The binder covered a surface near the C-terminal end of its target, a GntR-family DNA-binding transcriptional regulator from Actinomycetes. There, helices bearing arginines, leucines and alanines ran into loops rich in proline and aspartate. The binder was a 125-residue nanobody. All structures and binding effects described here came from computation, and none was measured in an experiment.

Target: MPRVTLVPNIRPVHLPEARQAIPHVHAYLRECILDGTLKPGTKLSQVSLARQLGISRTPLREVLRMLQEEGLVEIEPNQRTRVAGLDPQELDDIYATRILQETLALSMTIGGFGSGLRDEAERLLATLRAAAKDGDFTAWFAAHGDYHRLLTSGAGEAMQRRLRVLADRTIRYIRIYQLSEPDDWQTVGDEEHARILEALVAGDERAALSGMGRHLARTALRVLGDCAPDYAPVAVPHALALIDRD

Starting nanobody: QVQLVESGGGLVQTGGSLRLSCAASGRFFEFLNVGWFRQAPGKEREFVSSIRFDGSKTFYANSVKGRFTISRDNAKNTVYLQMNSLKAEDTAVYYCAASNKLNPRGVGPSYYDYWGQGTQVTVSS

Predicted structure:
């Protein structure tokens, strides 16, 4: 049996049918990447992974291609596959883009913000708070994503898809560094989410847009400070200045 | 371009309390880490306390831990230093400083980009 380096922390998947291997393995590996089980830079040997997962290499190659398209794995110049590294400049750029696009999408949502959207936003905030109290990060991230999607729901479908892709690319940074220091950032974020909703209820568009942009900027700078304290952000400050003009 | 103005200094008896304020003008102060430093006559400027831009982490010099509390109110662009159980050794000019660097553990003065003019604290017996 040839010697291969095992991919750490990978367990077999249970597949109800062979044709379902790709979606199940994709979901499993994606979650492992997003929650830090597969750390940034981890080499993903196809031989080792196929053996550890209990599947053949053909469906695994397709899963890795899907993960590459999502920005979660990368091919190095020598064609090796790795979990995408932590790149502070990429994070800075992504959050700057999110600041501009999410505030634009929020501006397109405000005019249709009625009692139905208000009630759902309040329900999602309550879900966030309950998940935080229980330490249920999976439930928290799901409700958090739903909250942001609700507040950007007035944007066109193509814009909403792009926002989802950008947000997904930042989740692993938050989950990795949130787990390191979980006791304080959710409380501040909860207050920010509530203030954005209060501004929407009051019809105060400027406060809502500024609140969203500042919320995203705080998140980015917090994560960058944790993962790359010597990095000097450029894009996030520029984006923030553009949306918060005097 | 952030400008910092300290206030709240003065004369106080040993065992007393003072609350220093650092009010910022300019934009985006809520994204700057803030530190308090102090300088007694003839001595080097020394680190007292710092707070991360979002208030999530605080750091204290050993000489003030348990007696001083740093806090911030980003809605008011203000950082506070509550000083309790003051001693003669706390007599100094206190400076507020802010940094756009991400690391909140900056204890050296060179880490900070913006400085206030200082406020005198005098502790007498």
């Amino acid at each position: 049996m040839p010697r291969v380096t095992l991919v750490p922390n990978i367990r077999p998947v249970h597949l109800p049918e062979a044709r379902q291997a790709i979606p199940h393995v994709h979901a499993y590996l994606r979650e492992c990447i997003l929650d830090g089980t597969l750390k940034p830079g981890t080499k993903l040997s196809q031989v080792s992974l196929a053996r550890q997962l209990g599947i053949s290499r053909t469906p695994l190659r397709e899963v890795l291609r899907m993960l590459q398209e999502e920005g979660l794995v990368e091919i190095e110049p020598n064609q090796r596959t790795r979990v995408a590294g932590l790149d502070p400049q990429e994070l800075d750029d992504i959050y700057a883009t999110r600041i501009l696009q999410e505030t634009l999408a929020l501006s397109m949502t405000i005019g249709g913000f009625g009692s139905g959207l208000r009630d759902e936003a309040e329900r999602l905030l309550a879900t966030l708070r309950a998940a935080a109290k229980d330490g249920d990060f999976t439930a928290w991230f799901a409700a958090h994503g739903d909250y942001h999607r609700l507040l950007t729901s007035g944007a066109g479908e193509a814009m909403q898809r792009r926002l989802r892709v950008l947000a997904d690319r930042t989740i692993r940074y938050i989950r990795i560094y949130q787990l390191s220091e979980p006791d304080d950032w959710q409380t501040v974020g909860d207050e920010e989410h509530a203030r954005i909703l209060e501004a929407l209820v009051a019809g105060d568009e400027r406060a809502a847009l500024s609140g969203m942009g500042r919320h995203l900027a705080r998140t980015a700078l917090r994560v960058l400070g944790d993962c790359a304290p010597d990095y000097a952000p450029v894009a996030v400050p520029h984006a923030l200045a553009l949306i918060d003009r005097d | 371009q952030v400008q910092l103005v300290e206030s709240g200094g003065g004369l106080v008896q040993t065992g007393g309390s003072l609350r220093l304020s650092c009010a910022a003008s300019g934009r985006f102060f809520e994204f700057l880490n803030v530190g308090w430093f102090r300088q007694a006559p003839g001595k080097e400027r020394e680190f007292v306390s710092s707070i991360r831009f979002d208030g999530s982490k605080t750091f204290y010099a050993n000489s003030v831990k348990g007696r001083f509390t740093i806090s911030r109110d980003n809605a008011k662009n203000t950082v506070y230093l509550q000083m309790n159980s003051l001693k003669a050794e706390d007599t100094a000019v206190y400076y507020c400083a802010a940094s756009n660097k991400l690391n909140p553990r900056g204890v050296g003065p060179s880490y900070y980009d913006y400085w206030g003019q200082g406020t005198q604290v005098t502790v007498s017996s």

Numbering ran sequentially along each chain, without an antibody numbering scheme. Every residue named from 181 upward belongs to the target, and all lower numbers belong to the binder.

In the starting model, the binder's CDR1 laid F28 against target R214, L240, A241 and D244, and F31 against R214, A217, R218, L221 and L240. Beside them, R27 hydrogen-bonded to the D244 backbone and E30 formed a salt bridge with R214. In CDR2, F53 rested on R218, L221 and R222, while R52, D54 and K57 paired with D226, R222 and E181, respectively. CDR3 placed L102 against L221, L224, G225, P229 and P233, with N103 also on P229. Each candidate was built on the incumbent, the best design up to that point, and compared with it.

The first candidate, R27->K/P104->V, was predicted to bind better and became the incumbent. In CDR1, lysine kept the arginine's hydrogen bond to the target's D244 backbone and added a salt bridge with that residue's side chain. Position 104 in CDR3 made no lasting target contact as either proline or valine. The new charge pair was a plausible source of the gain, although an indirect contribution from valine could not be excluded.

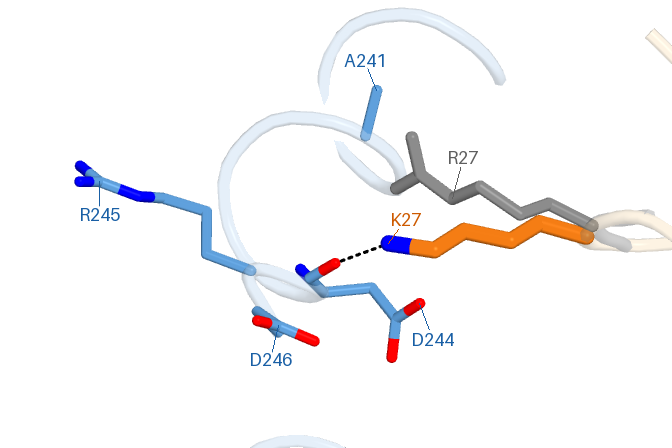
R27->K near target D244 and D246, with the old side chain in gray, the new one in orange and target residues in blue. Here and below, any dashes link polar atoms that lie close in one sampled model; some don't hold up in repeat predictions, and the text doesn't count them.

L102->V/N103->S in CDR3 was far inferior by the score. The shorter valine still met target L224, G225, P229 and P233, but lost the side-chain contacts leucine made in the incumbent with L221 and Y231, gaining a backbone hydrogen bond to Y231. Serine preserved the asparagine's packing and backbone hydrogen bond with P229. Poorer filling of this nonpolar patch may have mattered, but the swaps were not separated.

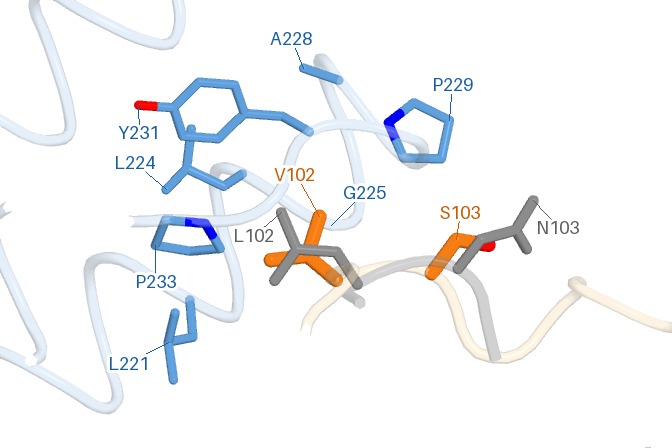
L102->V/N103->S beside target L221, L224, P229, Y231 and P233.

F53->Y/L102->R was expected to hurt badly. The model could not place this nanobody reliably, so there were no new contacts to read. Tyrosine added a hydroxyl to the CDR2 ring lying on target R218, L221 and R222, and arginine brought a charge to the largely nonpolar site of L102. Either might have been costly to bury.

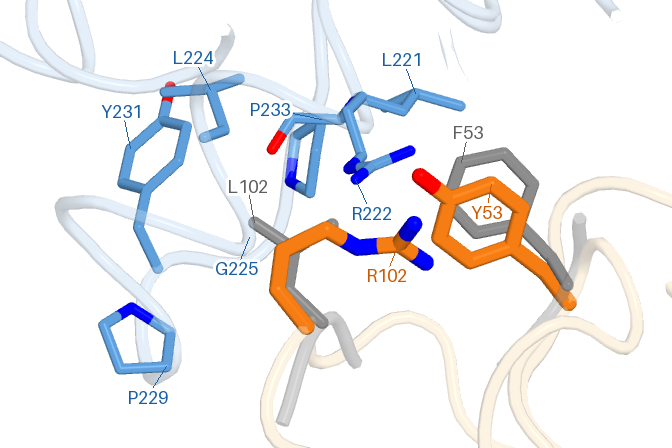
F53->Y/L102->R with target L221, R222, L224 and P233.

With F31->L/L102->F, predicted binding was much weaker, and the binding geometry was again uncertain. These swaps removed the ring that lay across the target helix from R214 to L221 and put a ring in leucine's place near L224 and P233. Both positions stayed hydrophobic, which suggested that shape mattered as well as nonpolar character at one or both.

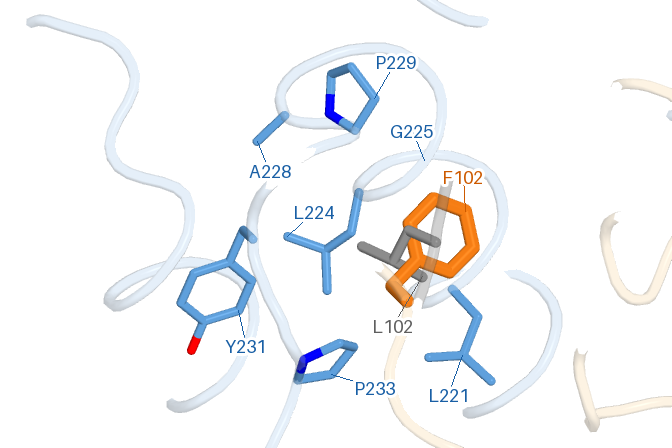
L102->F among target L221, L224, G225, Y231 and P233.

F28->Q/F31->Y was predicted to bind far worse, with no dependable model of the complex. The original CDR1 phenylalanines had shared target L240 and R214, whose long side chain offers a hydrocarbon stem to pack against. An amide and a hydroxyl made this cluster more polar, perhaps without finding partners to replace the water they would shed.

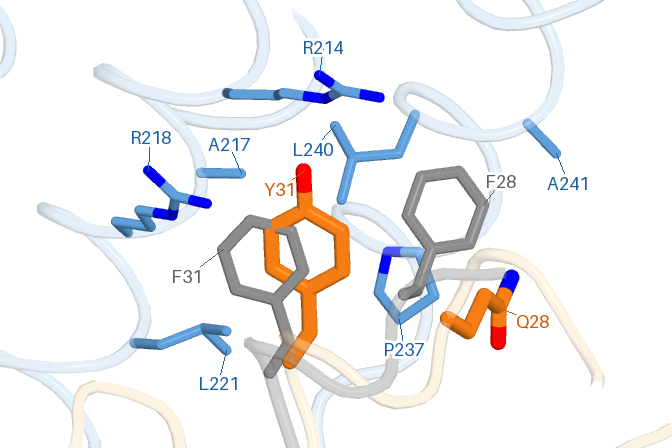
F28->Q/F31->Y near target R214, A217, L221, L240 and A241.

The next candidate, R52->K/N100->M, scored far below the incumbent. R52 in CDR2 had formed a salt bridge with target D226 despite the nearby positive charge of R222, while N100 in CDR3 had only grazed P233. Lysine kept the charge but lacked arginine's reach and broad hydrogen-bonding head. That explanation remained tentative, since methionine came with it and no trustworthy placement emerged.

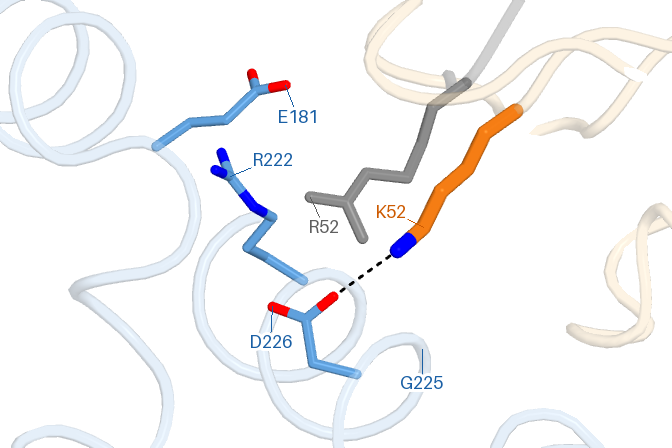
R52->K beside target R222, G225 and D226.

F28->W/F31->Y was predicted to weaken binding greatly. Tryptophan still met target L240, A241 and D244, and tyrosine met A217, L221 and L240, but both left R214, and position 31 also left R218. The larger rings seemed to seat differently against the helix. In CDR3, L102 lost its packing on P229, Y231 and P233. New hydrogen bonds from L102 to the P229 backbone and from N103 to D230, plus a K101 contact with A232, evidently did not compensate.

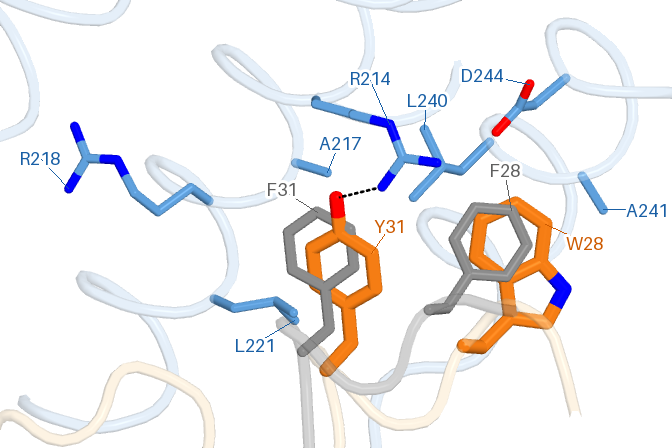
F28->W/F31->Y against target R214, R218, L221, L240 and D244.

For F31->W/D54->Q, the prediction was much worse binding. Tryptophan added bulk where phenylalanine had fitted against target A217, L221 and L240, and glutamine removed the negative charge that had paired CDR2 with R222. Crowding and a lost salt bridge were both reasonable suspects, but the model offered no reliable arrangement in which to check them.

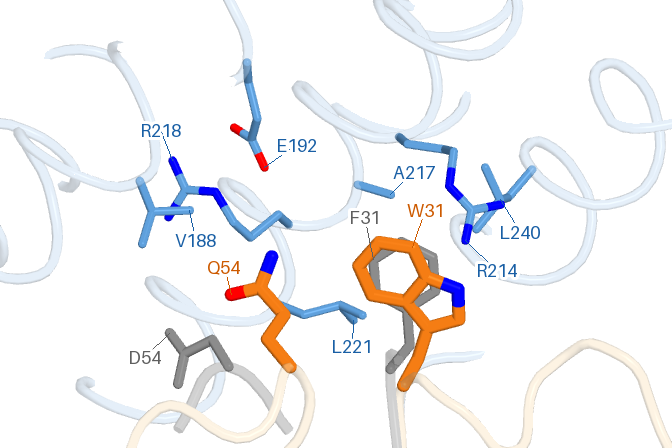
F31->W/D54->Q with target R214, A217, R218, L221 and L240.

D54->E/S56->R, both in CDR2, was expected to hurt considerably. The longer glutamate kept the salt bridge to target R222, added one to R218 and packed against both. Serine had brushed D184 and R222, whereas arginine found no stable partner, and L102 slipped away from L221 and Y231. An unpaired positive charge near the target's arginines may have been unfavorable, but the contacts did not clearly account for so large a drop.

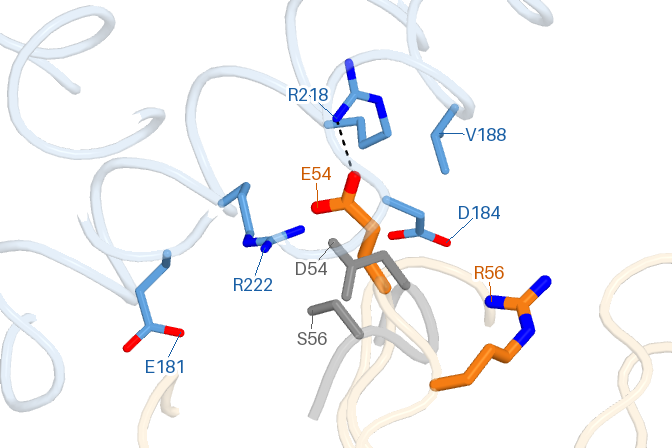
D54->E/S56->R near target D184, R218 and R222.

At the same positions, D54->S/S56->Q also proved far inferior by the score. Serine reduced the salt bridge with target R222 to a hydrogen bond, and glutamine packed on D184. R52 gained a hydrogen bond to the R222 backbone, while L102 lost Y231. A neutral group was probably a poorer partner for R222 than aspartate, though glutamine's share of the loss was unknown.

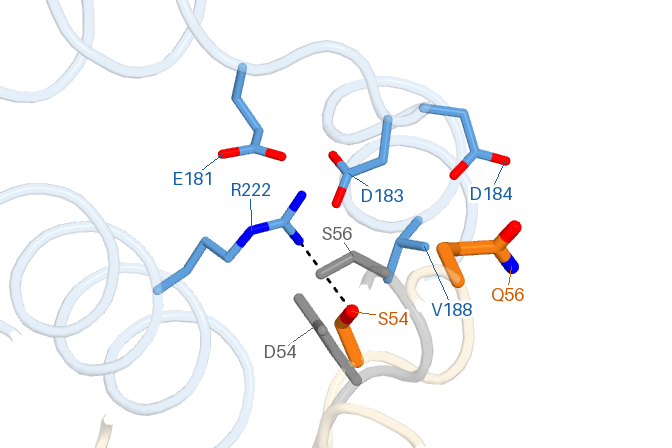
D54->S/S56->Q beside target E181, D184 and R222.

K101->R was predicted to strengthen binding, and it joined the incumbent. Lysine at this CDR3 position had made no persistent target contact, and arginine only just reached A232. Nearby, N103 gained a hydrogen bond to D230, so the benefit may have come through a small adjustment of the loop. L102 also lost L221 and Y231 here, indicating that those losses alone were unlikely to explain the earlier setbacks.

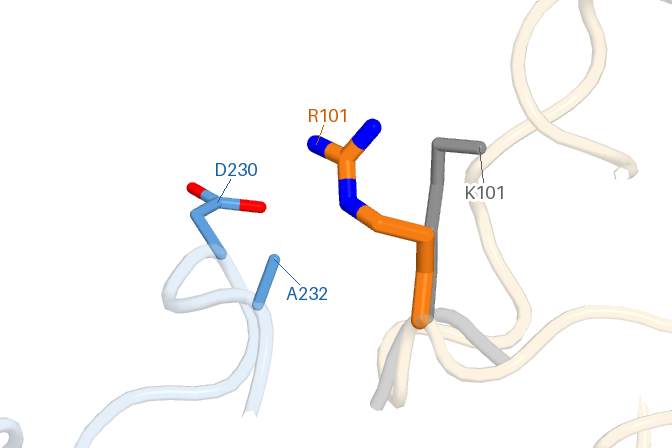
K101->R near target D230 and A232.

N103->H was predicted to bind much worse than this new incumbent. Asparagine had packed on target P229, joined its backbone through a hydrogen bond and made another to D230. Histidine kept only glancing contact with both residues. Its bulkier ring probably prevented the close approach between CDR3 and the target loop.

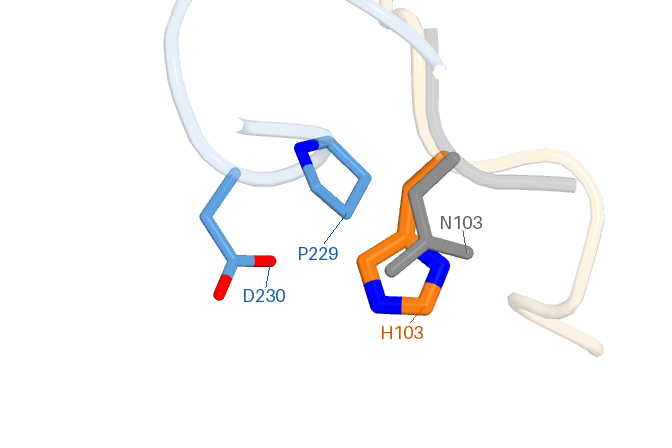
N103->H next to target P229 and D230.

F28->Y, a single added hydroxyl in CDR1, was expected to hurt severely. Tyrosine stayed on target L240 and D244 and hydrogen-bonded to D244, but gave up R214 and A241. Neighboring K27 lost both its salt bridge and its hydrogen bond with D244. The hydroxyl appeared to compete with lysine for the aspartate while shifting the ring, so the new bond came at a high predicted price.

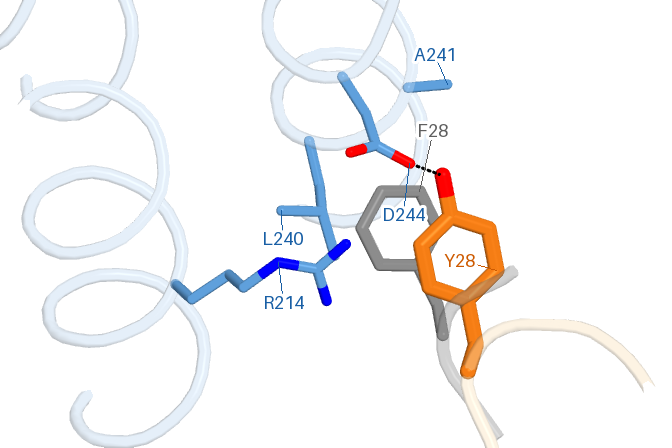
F28->Y among target R214, L240, A241 and D244.

S56->Y/G106->N was superior by the score, and both swaps were carried forward. Neither original residue had held a consistent target contact in the incumbent. In CDR2, tyrosine packed on target D184 and R222 and hydrogen-bonded to D184, while the CDR3 asparagine lightly touched D230. R52 gained a hydrogen bond to the G225 backbone, although F28 lost A241 and K57 lost a salt bridge it had by then formed with D226. A ring with a polar tip suited this charged edge, making tyrosine the likelier contributor, but it was never tried alone.

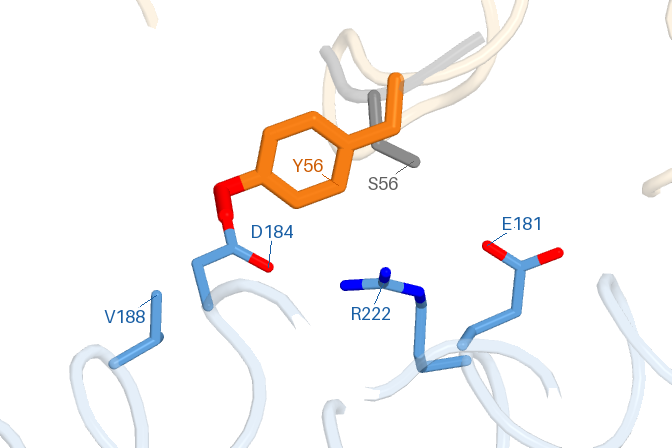
S56->Y beside target E181, D184, V188 and R222.

L102->P was predicted to weaken binding sharply. Proline kept the leucine's contacts with target L224 and G225 but no longer reached P233, and its ring may have constrained the CDR3 backbone. Elsewhere, K27 lost a salt bridge with D246, R52 its bond to G225, and Y56 its packing on D184. F28 regained A241 and F53 regained R218, so the whole binder seemed to have shifted slightly.

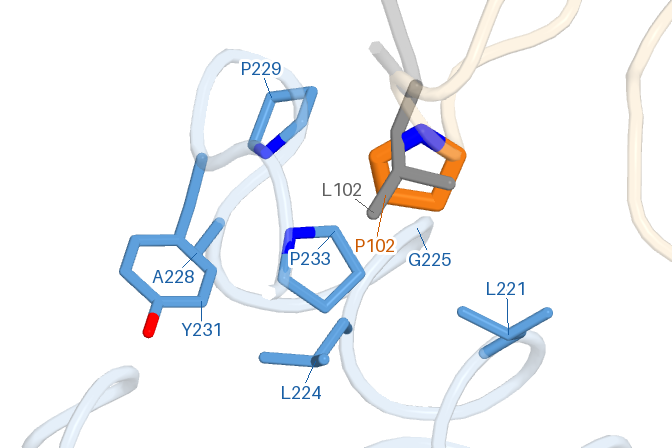
L102->P with target L224, G225, P229 and P233.

R52->T left the nanobody far inferior by the score. Arginine had supplied the salt bridge to target D226 and the hydrogen bond to the G225 backbone, and the short, neutral threonine held no lasting contact. Y56 gained a hydrogen bond to E181 and L102 packed on P229, without making up the difference. Arginine's interactions apparently outweighed any repulsion from R222.

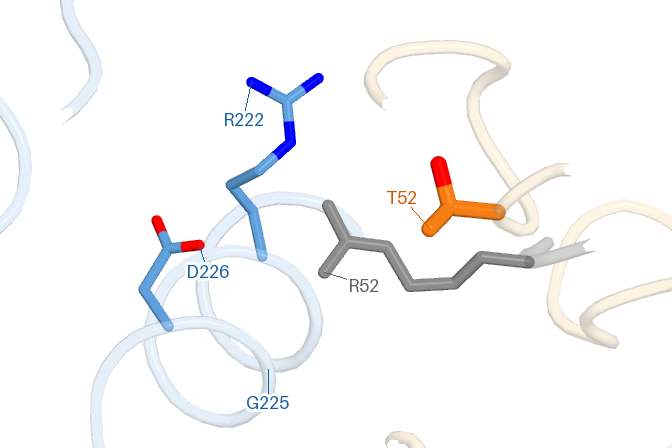
R52->T near target R222, G225 and D226.

The best design overall carried R27->K/S56->Y/K101->R/P104->V/G106->N. It was predicted to bind far better than the starting nanobody, and its interface was modelled with confidence.

Final nanobody: QVQLVESGGGLVQTGGSLRLSCAASGKFFEFLNVGWFRQAPGKEREFVSSIRFDGYKTFYANSVKGRFTISRDNAKNTVYLQMNSLKAEDTAVYYCAASNRLNVRNVGPSYYDYWGQGTQVTVSS

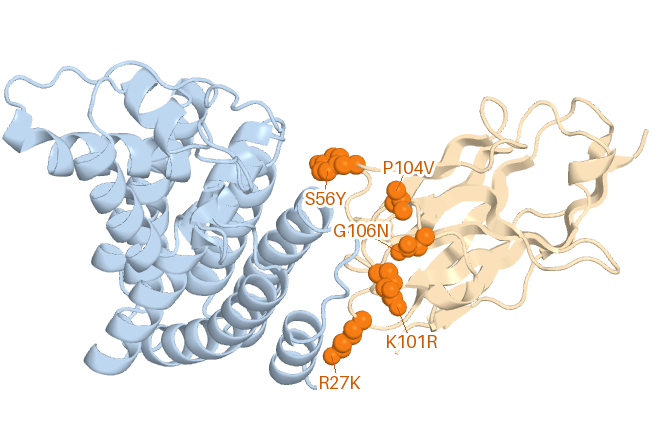
The final complex, with the target in pale blue, the binder in pale orange and the side chains that differ from the start as orange spheres.

The predictions favored a binder with a closely fitted nonpolar core: phenylalanines at 28 and 31 against target R214 and L240, with F31 extending to L221, another at 53 on L221 and R222, and leucine at 102 on L224, G225 and P233. Around that core, they favored lysine at 27 for D244 and D246, arginine at 52 for D226 and G225, aspartate at 54 for R222, tyrosine at 56 for D184 and R222, and a compact asparagine at 103 for P229 and D230. Arginine was preferred to lysine at 101, and E30 paired with R214 but was never varied. The clearest things to avoid were a hydroxyl on ring 28, a short neutral residue at 52, proline at 102 and histidine at 103. Replacing F31, F53 or D54 also looked risky, though only paired swaps probed them. The predicted gains came from the rim of the interface, with the core side chains left in place.